# Substitutions in a minibinder against a Priestia koreensis RNA helicase

The target was an RNA helicase from Priestia koreensis, possibly a single domain of it.

Target sequence: MKKLVYYIDRGNENYERFYEYAASNVDSDELYARQLCTYLIKDETEYQLLYNEMAADEEFLILQELRPNKRNIDEKSYFYGFNGIPIEFRTIDSLNQHTFLTATSVRDHWSAIRYLLKDYVQVPDHGLYEVTSTELDEDRGCYVIYVNE

Starting binder: DDEFYQDMIRLLNKLYNYMIYKGMPKEEAEDYMEEIIEVLENSGNYTKESLEKLEEAVEKVREKVNEKFGDDAEELDEKFEEMLELVEEKMQ

Backbone model:
């Protein structure tokens, strides 16, 4: 692909071009990891990935804007891309409240993809968990994997 | 954790991603952000002296980025200004 392009679905087949990342400027594994995240936090706003699409030389993420992002007191921020790729694991309850479980750092986005693709993950030092959803928090500089208790 | 540190890191992430969006190669954007992050991590107890050094580091990177992008730097410059305002508030 030459670009990953972000669209916001405004309804009635109205798609607003939002952002784009040229494949020459970012790691291609990062561009695919981004497509495995059901949720995106960007510029203090929460988005949900509705679907993705492949064209001839571009790939698209079609997003729904949900709400302004709210931060939990237990959320830390990491500088994305320096000392490995942070992955947070958070437990989520039936009321969609989430709580920090643990965090790890992987060497590259390919290693992050291995977690993001799974229905069940081995959470470091915590055992096997079922994944409910995945997220890129671009503002906090991390991937987030939400798991059932 | 330290609320000022968390706010600064989030602004750095926004700057980093916007620099890449504006066409800066990833490695170059990382180098600019490292100049600020090294000073931020060495700011310790946020003394007036250490925050002045942080402000200086932010201004130096701002000047280099503005020189590189010229008129196309307006949105980046606004994010640098937000970061400088955060540092100046911390000095108070």
């Amino acid at each position: 692909m030459k670009k990953l392009v972000y669209y916001i679905d405004r309804g009635n087949e109205n798609y607003e071009r939002f952002y784009e990342y040229a494949a020459s400027n970012v790691d291609s594994d990062e561009l695919y990891a981004r497509q495995l995240c059901t949720y995106l936090i960007k510029d203090e706003t929460e988005y949900q990935l509705l679907y993705n699409e492949m064209a001839a030389d571009e790939e698209f993420l079609i997003l729904q804007e949900l709400r302004p992002n709210k931060r939990n007191i237990d959320e830390k921020s990491y500088f994305y891309g320096f000392n490995g790729i942070p992955i947070e694991f958070r437990t989520i309850d039936s009321l969609n409240q989430h709580t920090f479980l643990t965090a790890t750092s992987v060497r590259d986005h390919w290693s992050a993809i291995r977690y993001l693709l799974k229905d069940y993950v081995q959470v470091p030092d915590h055992g096997l968990y079922e994944v409910t959803s995945t997220e890129l928090d671009e503002d906090r500089g991390c991937y987030v994997i939400y798991v059932n208790e | 954790d330290d609320e000022f540190y968390q706010d600064m890191i989030r602004l750095l992430n926004k700057l980093y991603n916007y620099m890449i969006y504006k066409g800066m190669p990833k490695e170059e954007a990382e180098d600019y952000m490292e100049e600020i992050i090294e000073v931020l991590e060495n700011s310790g107890n946020y003394t007036k002296e250490s925050l002045e050094k942080l402000e200086e580091a932010v201004e130096k990177v701002r000047e280099k980025v503005n020189e590189k992008f010229g008129d196309d730097a307006e949105e980046l410059d606004e994010k640098f200004e937000e970061m400088l305002e955060l540092v100046e508030e911390k000095m108070q």

The target's site included an aromatic loop (Ser77 to Phe82), acidic loop residues (Asp43, Glu44, Asp139), and a strand bearing Tyr19, followed by Asn25. The 92-residue binder faced it with helices 1 and 2. All structures and effects on binding below were computed from predicted complexes, and none was measured.

## R10N+N13Y+E30I

In binder helix 1, Arg10 hydrogen-bonded to target Ser77, and Asn13 to the target backbone at Tyr78, Tyr80 and Asp139. In helix 2, Glu30 touched target Phe82.

R10N+N13Y+E30I was predicted to weaken affinity greatly. No reliable binding arrangement emerged, although tyrosine plausibly could not reproduce asparagine's compact hydrogen bonding.

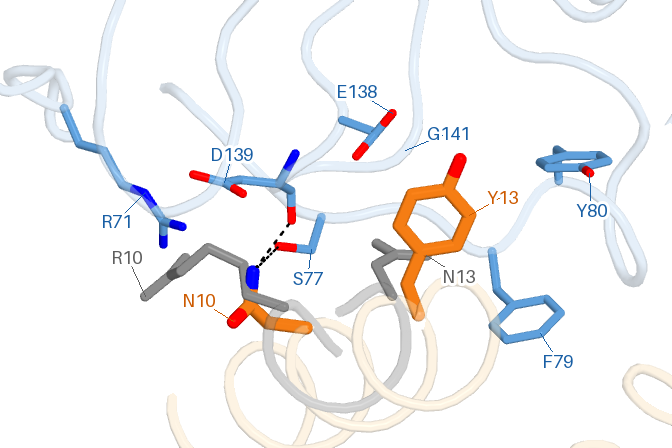
N13Y and R10N near target Arg71, Ser77, Phe79 and Asp139, with old side chains gray, new ones orange and target residues blue. Throughout, dashed lines are the polar contacts of just the one model drawn; the discussion ignores those that don't recur across predictions.

## R10K+K26G

Binder Arg10 also lay against target Arg71 and Asp139. Lys26, in helix 2, made a salt bridge with target Glu30 and a backbone hydrogen bond with target Asn25.

This binder was predicted to stick worse than the running best. Lys10 paired with target Glu75 but dropped the Ser77 bond, while Gly26 kept only the backbone bond. Either loss could have mattered.

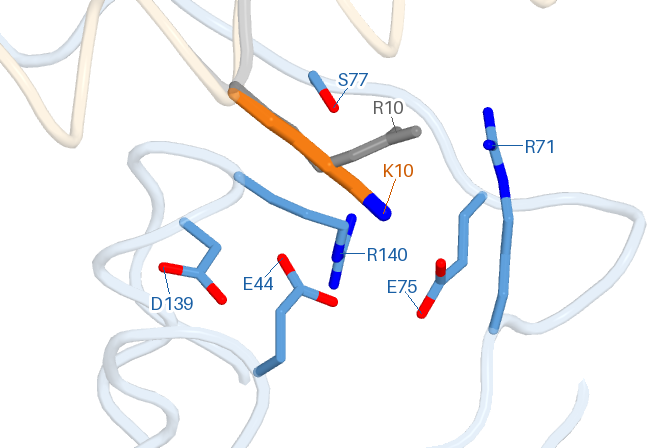
R10K with target Arg71, Glu75, Ser77 and Arg140.

## Y18D+Y21W+K60V

Binder Tyr18 and Tyr21, in helix 1, both rested on target Tyr19, with the latter also reaching target Glu20. Lys60, in helix 3, had no lasting target contact.

Relative to the running best, these substitutions strengthened the predicted association, and all were carried forward. Trp21 lay on target Tyr19, and binder Gly23 gained a backbone bond to target Asn25. The larger ring may have helped, but Asp18 approached the like-charged target Asp43 and Val60 made no steady contact, so the cause remained uncertain.

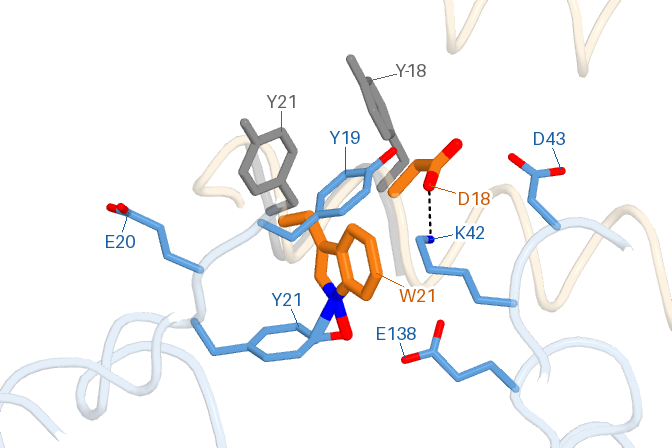
Y21W and Y18D with target Tyr19, Glu20 and Asp43.

## D18A+K26L

Binder Asp18 sat near target Asp43, while Lys26 held target Asn25 and Glu30.

D18A+K26L produced looser predicted binding than the running best. Ala18 made no steady contact, Leu26 only grazed target Asn25, and binder Gly23 lost its bond. Losing these polar links probably outweighed any relief of repulsion.

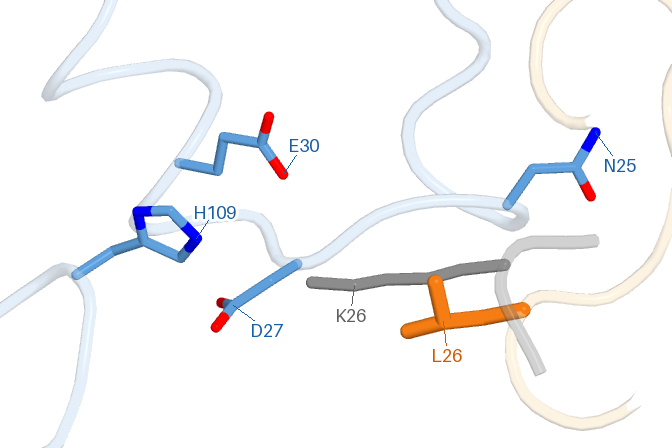
K26L with target Asn25 and Glu30.

## Q6N+E75Y

Binder Gln6, early in helix 1, hydrogen-bonded to the backbone of target Ser77. Binder Glu75, in helix 4, had no persistent target contact.

The pair yielded a binder predicted to grip more firmly, and it became the running best. Asn6 kept the bond and nestled against Ser77, while binder Asn17 and Asp18 gained backbone bonds to target Tyr19. The shorter amide may have seated helix 1 better, though Tyr75, still without steady contact, could have acted indirectly.

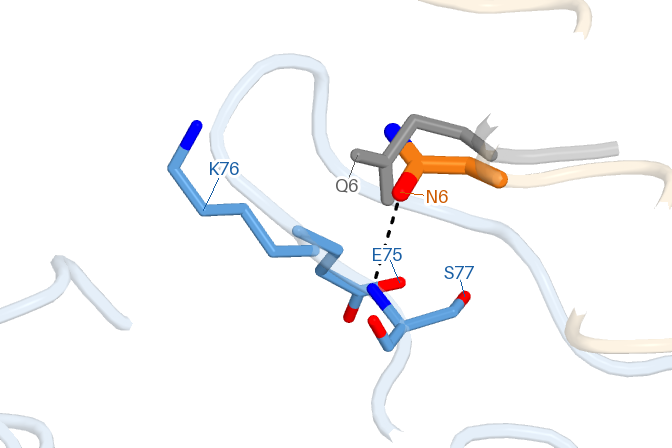
Q6N with target Glu75, Lys76 and Ser77.

## N6L+K14R

Binder Asn6 bonded to target Ser77. Lys14, midway along helix 1, touched target Asp139 and formed a salt bridge with target Glu44.

N6L+K14R lowered predicted affinity. Arg14 bridged to target Asp43, Glu44 and Asp139, but Leu6 only leaned on target Lys76 and Ser77, and binder Arg10 lost its Ser77 bond. Extra salt bridges apparently did not replace those hydrogen bonds.

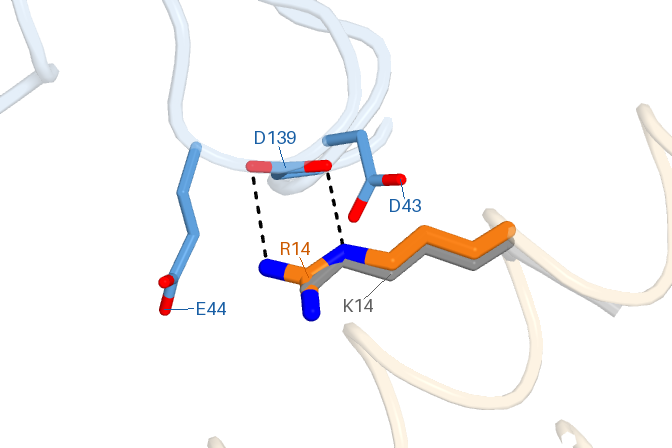
K14R with target Asp43, Glu44 and Asp139.

## N6E+L12F+K14I

Binder Asn6 held target Ser77, Leu12 in helix 1 lay on target Phe79, and Lys14 paired with target Glu44.

This binder was expected to stick less well than the running best. Glu6 preserved hydrogen bonding to Ser77, but Ile14 gave up the salt bridge. Phe12 reached target Phe79 and Phe82, while binder Tyr16 and Met33 left Phe79. Lost charge pairing or crowding seemed the likely cause.

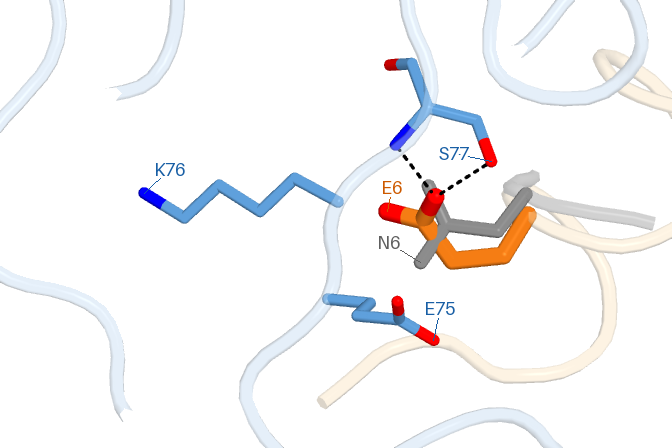
N6E with target Glu75, Lys76 and Ser77.

## N13D+K26Y

Binder Asn13 bonded to the target backbone at Tyr78 and Asp139, and Lys26 paired with target Glu30.

The substitutions sharply weakened the predicted association, leaving no dependable model of the complex. Aspartate lacks asparagine's side-chain hydrogen-bond donor and would put negative charge beside target Asp139, while tyrosine cannot form a salt bridge. Both may have contributed.

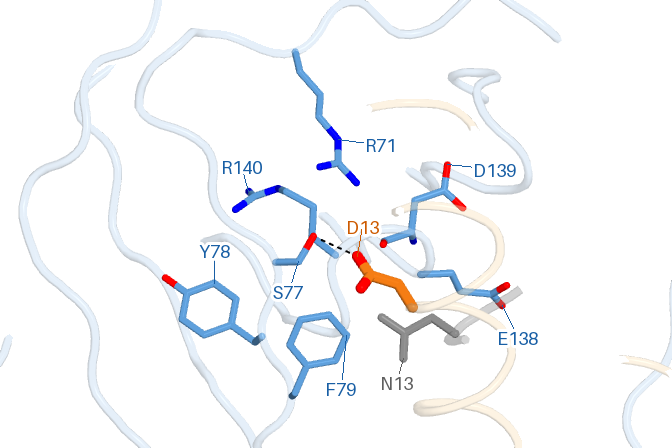
N13D with target Tyr78, Phe79 and Asp139.

## R10H+W21Y

Binder Arg10 contacted target Arg71, Ser77 and Asp139, while Trp21 covered target Tyr19 and Glu20.

R10H+W21Y produced looser computed binding. Tyr21 kept the same partners, but His10 missed Ser77. Binder Asn13 and Lys14 also lost packing against target Asp139, suggesting a disturbed fit along helix 1.

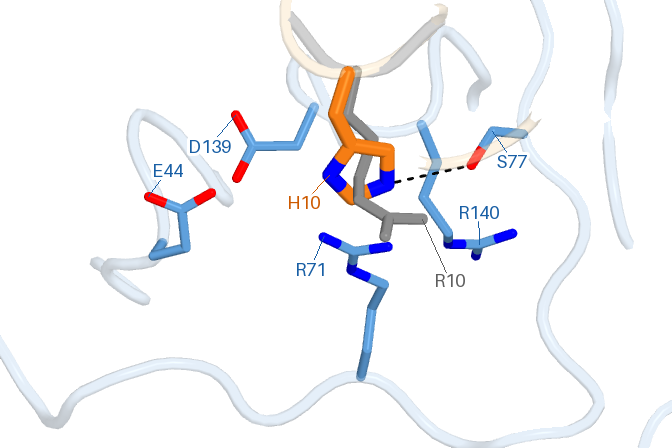
R10H with target Arg71, Ser77 and Asp139.

## N6L+R10Q

Binder Asn6 and Arg10 both hydrogen-bonded to target Ser77, with Arg10 close to the like-charged target Arg71.

The resulting binder was predicted to grip far less firmly. Gln10 bonded to both target residues, but Leu6 offered only packing, and binder Lys14 lost its packing on target Glu44 and Asp139. Arginine's reach and charge near that acidic patch may have been worth the repulsion.

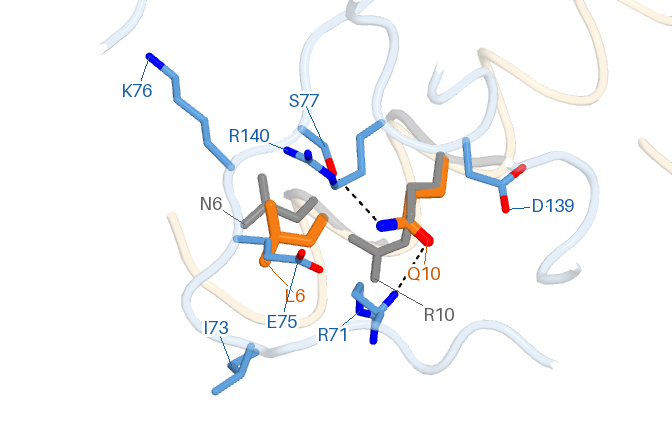
R10Q and N6L with target Arg71, Lys76, Ser77 and Asp139.

## R10H+I37W

Binder Arg10 lay against target Arg71 and Asp139, and Ile37, in helix 2, touched target Phe79.

R10H+I37W reduced predicted affinity. Trp37 reached target Phe79 and Phe82, and His10 this time bonded to target Arg71 and Ser77. Yet binder Asn13 and Lys14 again lost packing on target Asp139, suggesting that histidine supported its neighbours less well than arginine.

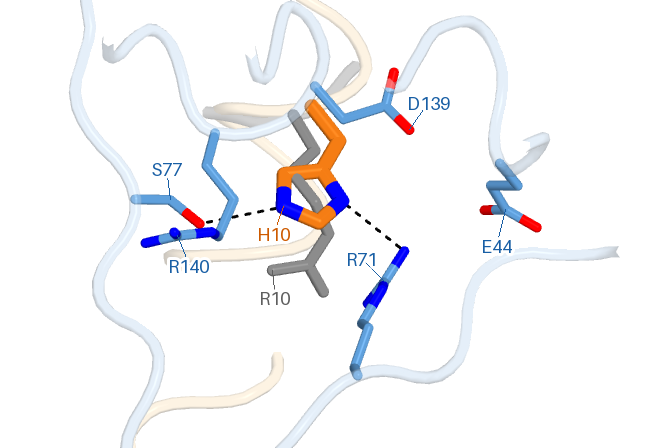
R10H with target Glu44, Arg71, Ser77 and Asp139.

## E34F+V87I

Binder Glu34, in helix 2, rested on target Phe82. Val87, in helix 4, had no steady target contact.

This binder was predicted to stick about as well as the running best, which was retained. Phe34 spread across target Phe79, Gly81 and Phe82, while Ile87 added no contact. More aromatic packing at this edge apparently offered little.

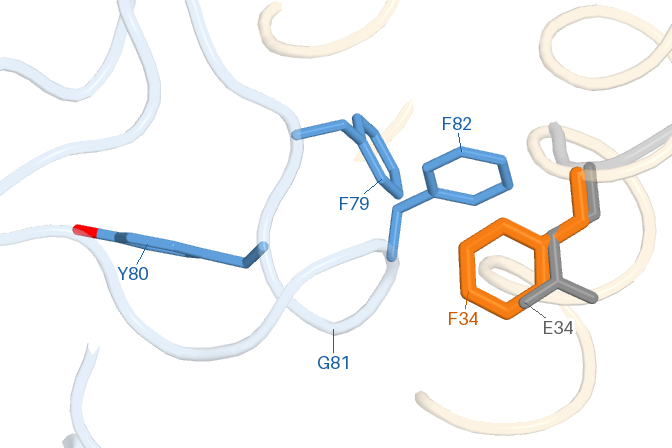
E34F with target Phe79, Gly81 and Phe82.

## I20L+W21I+E34I

Binder Ile20, in helix 1, touched target Tyr21. Binder Trp21 lay on target Tyr19 and Glu20, and Glu34 on target Phe82.

The substitutions barely altered the predicted association and were not kept. Leu20 made a backbone bond to target Asn25, Ile21 touched target Tyr19 and Tyr21, and Ile34 stayed on Phe82. Binder Asn17 and Asp18 lost their Tyr19 bonds, so gains and losses may have cancelled.

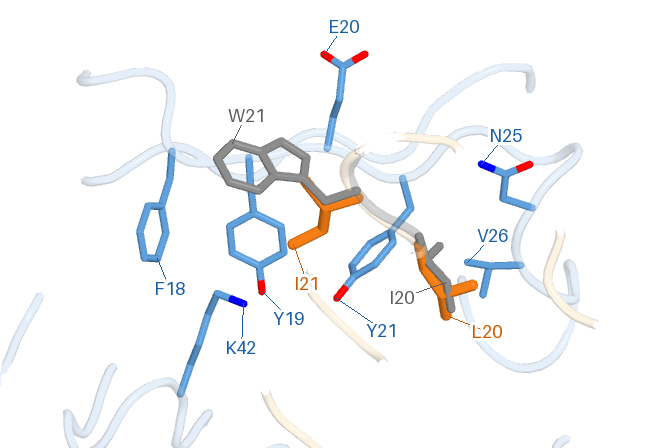
W21I and I20L with target Tyr19, Tyr21 and Asn25.

## D1E+L12K

Binder Asp1, at the N-terminus, had no lasting target contact, whereas Leu12 lay against target Phe79.

D1E+L12K produced much looser predicted binding. Glu1 remained uninvolved, Lys12 only brushed target Phe79 and Tyr80, and binder Tyr16 and Met33 lost Phe79. A charge probably disrupted the hydrophobic cluster around that ring.

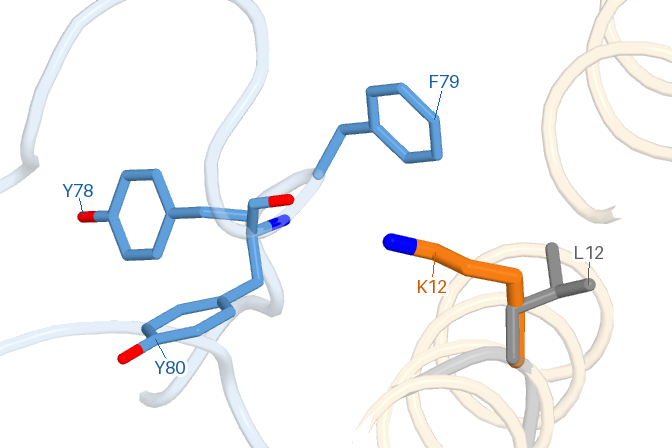
L12K with target Tyr78, Phe79 and Tyr80.

## N6E+D18F

Binder Asn6 hydrogen-bonded to target Ser77, and Asp18 to target Tyr19.

The pair yielded a binder predicted to grip about as firmly as the running best, which stayed in place. Glu6 bonded to Ser77 and touched target Lys76. Phe18 made no steady contact, but binder Tyr75 gained a hydrogen bond to target Asp43. Glutamate thus seemed tolerable at position 6, and Asp18 dispensable.

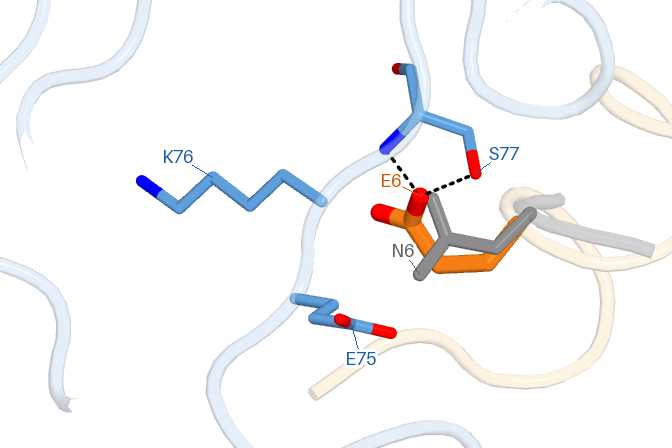
N6E with target Lys76 and Ser77.

## N6F+K26N

Binder Asn6 bonded to target Ser77, while Lys26 engaged target Asn25 and Glu30.

N6F+K26N greatly weakened predicted affinity. Phe6 moved onto target Arg71 and Arg140, binder Ile9 lost target Tyr78, and binder Arg10 shifted toward target Glu44. Asn26 kept only its backbone bond. The bulky ring probably displaced helix 1, compounding the lost salt bridge.

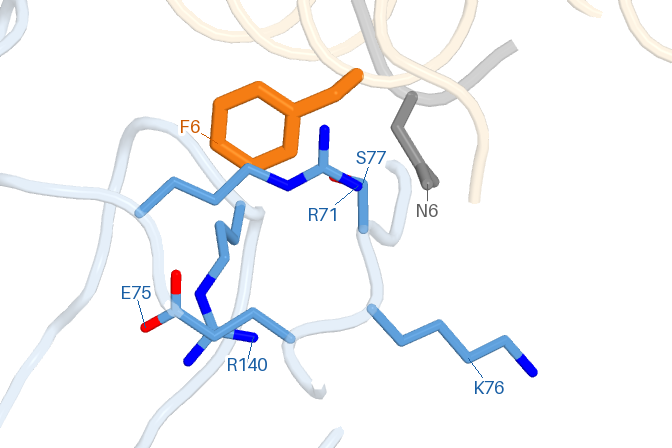
N6F with target Arg71, Ser77 and Arg140.

## What the predictions favored

The best design carried Q6N+Y18D+Y21W+K60V+E75Y. It had a confidently modelled interface and was predicted to bind far better than the start.

Final binder: DDEFYNDMIRLLNKLYNDMIWKGMPKEEAEDYMEEIIEVLENSGNYTKESLEKLEEAVEVVREKVNEKFGDDAEYLDEKFEEMLELVEEKMQ

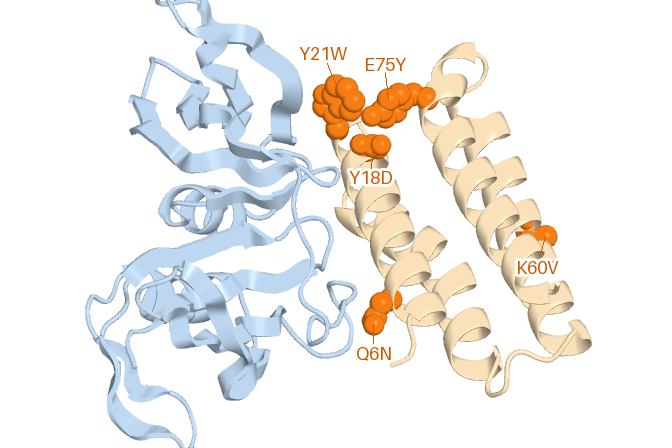
The final complex, with the target pale blue, the binder pale orange and side chains differing from the start as orange spheres.

Because substitutions always came in groups, each preference was an inference. The predictions favored a hydrophobic cradle for target Phe79, formed by binder Ile9, Leu12, Tyr16, Met33 and Ile37. Beside it they favored a hydrogen-bonding residue such as Asn6 for target Ser77, Arg10 reaching Ser77 and Asp139, and the neutral amide of Asn13 against the target backbone. Binder Lys14 and Lys26 supplied positive partners for target Glu44 and Glu30.

Binder positions 18, 20, 21 and 34 appeared more permissive. The changes to avoid, judging by the predictions, were hydrophobic residues at binder position 6, charge at 12, extra bulk around target Phe79, and replacement of binder Arg10, Asn13, Lys14 or Lys26.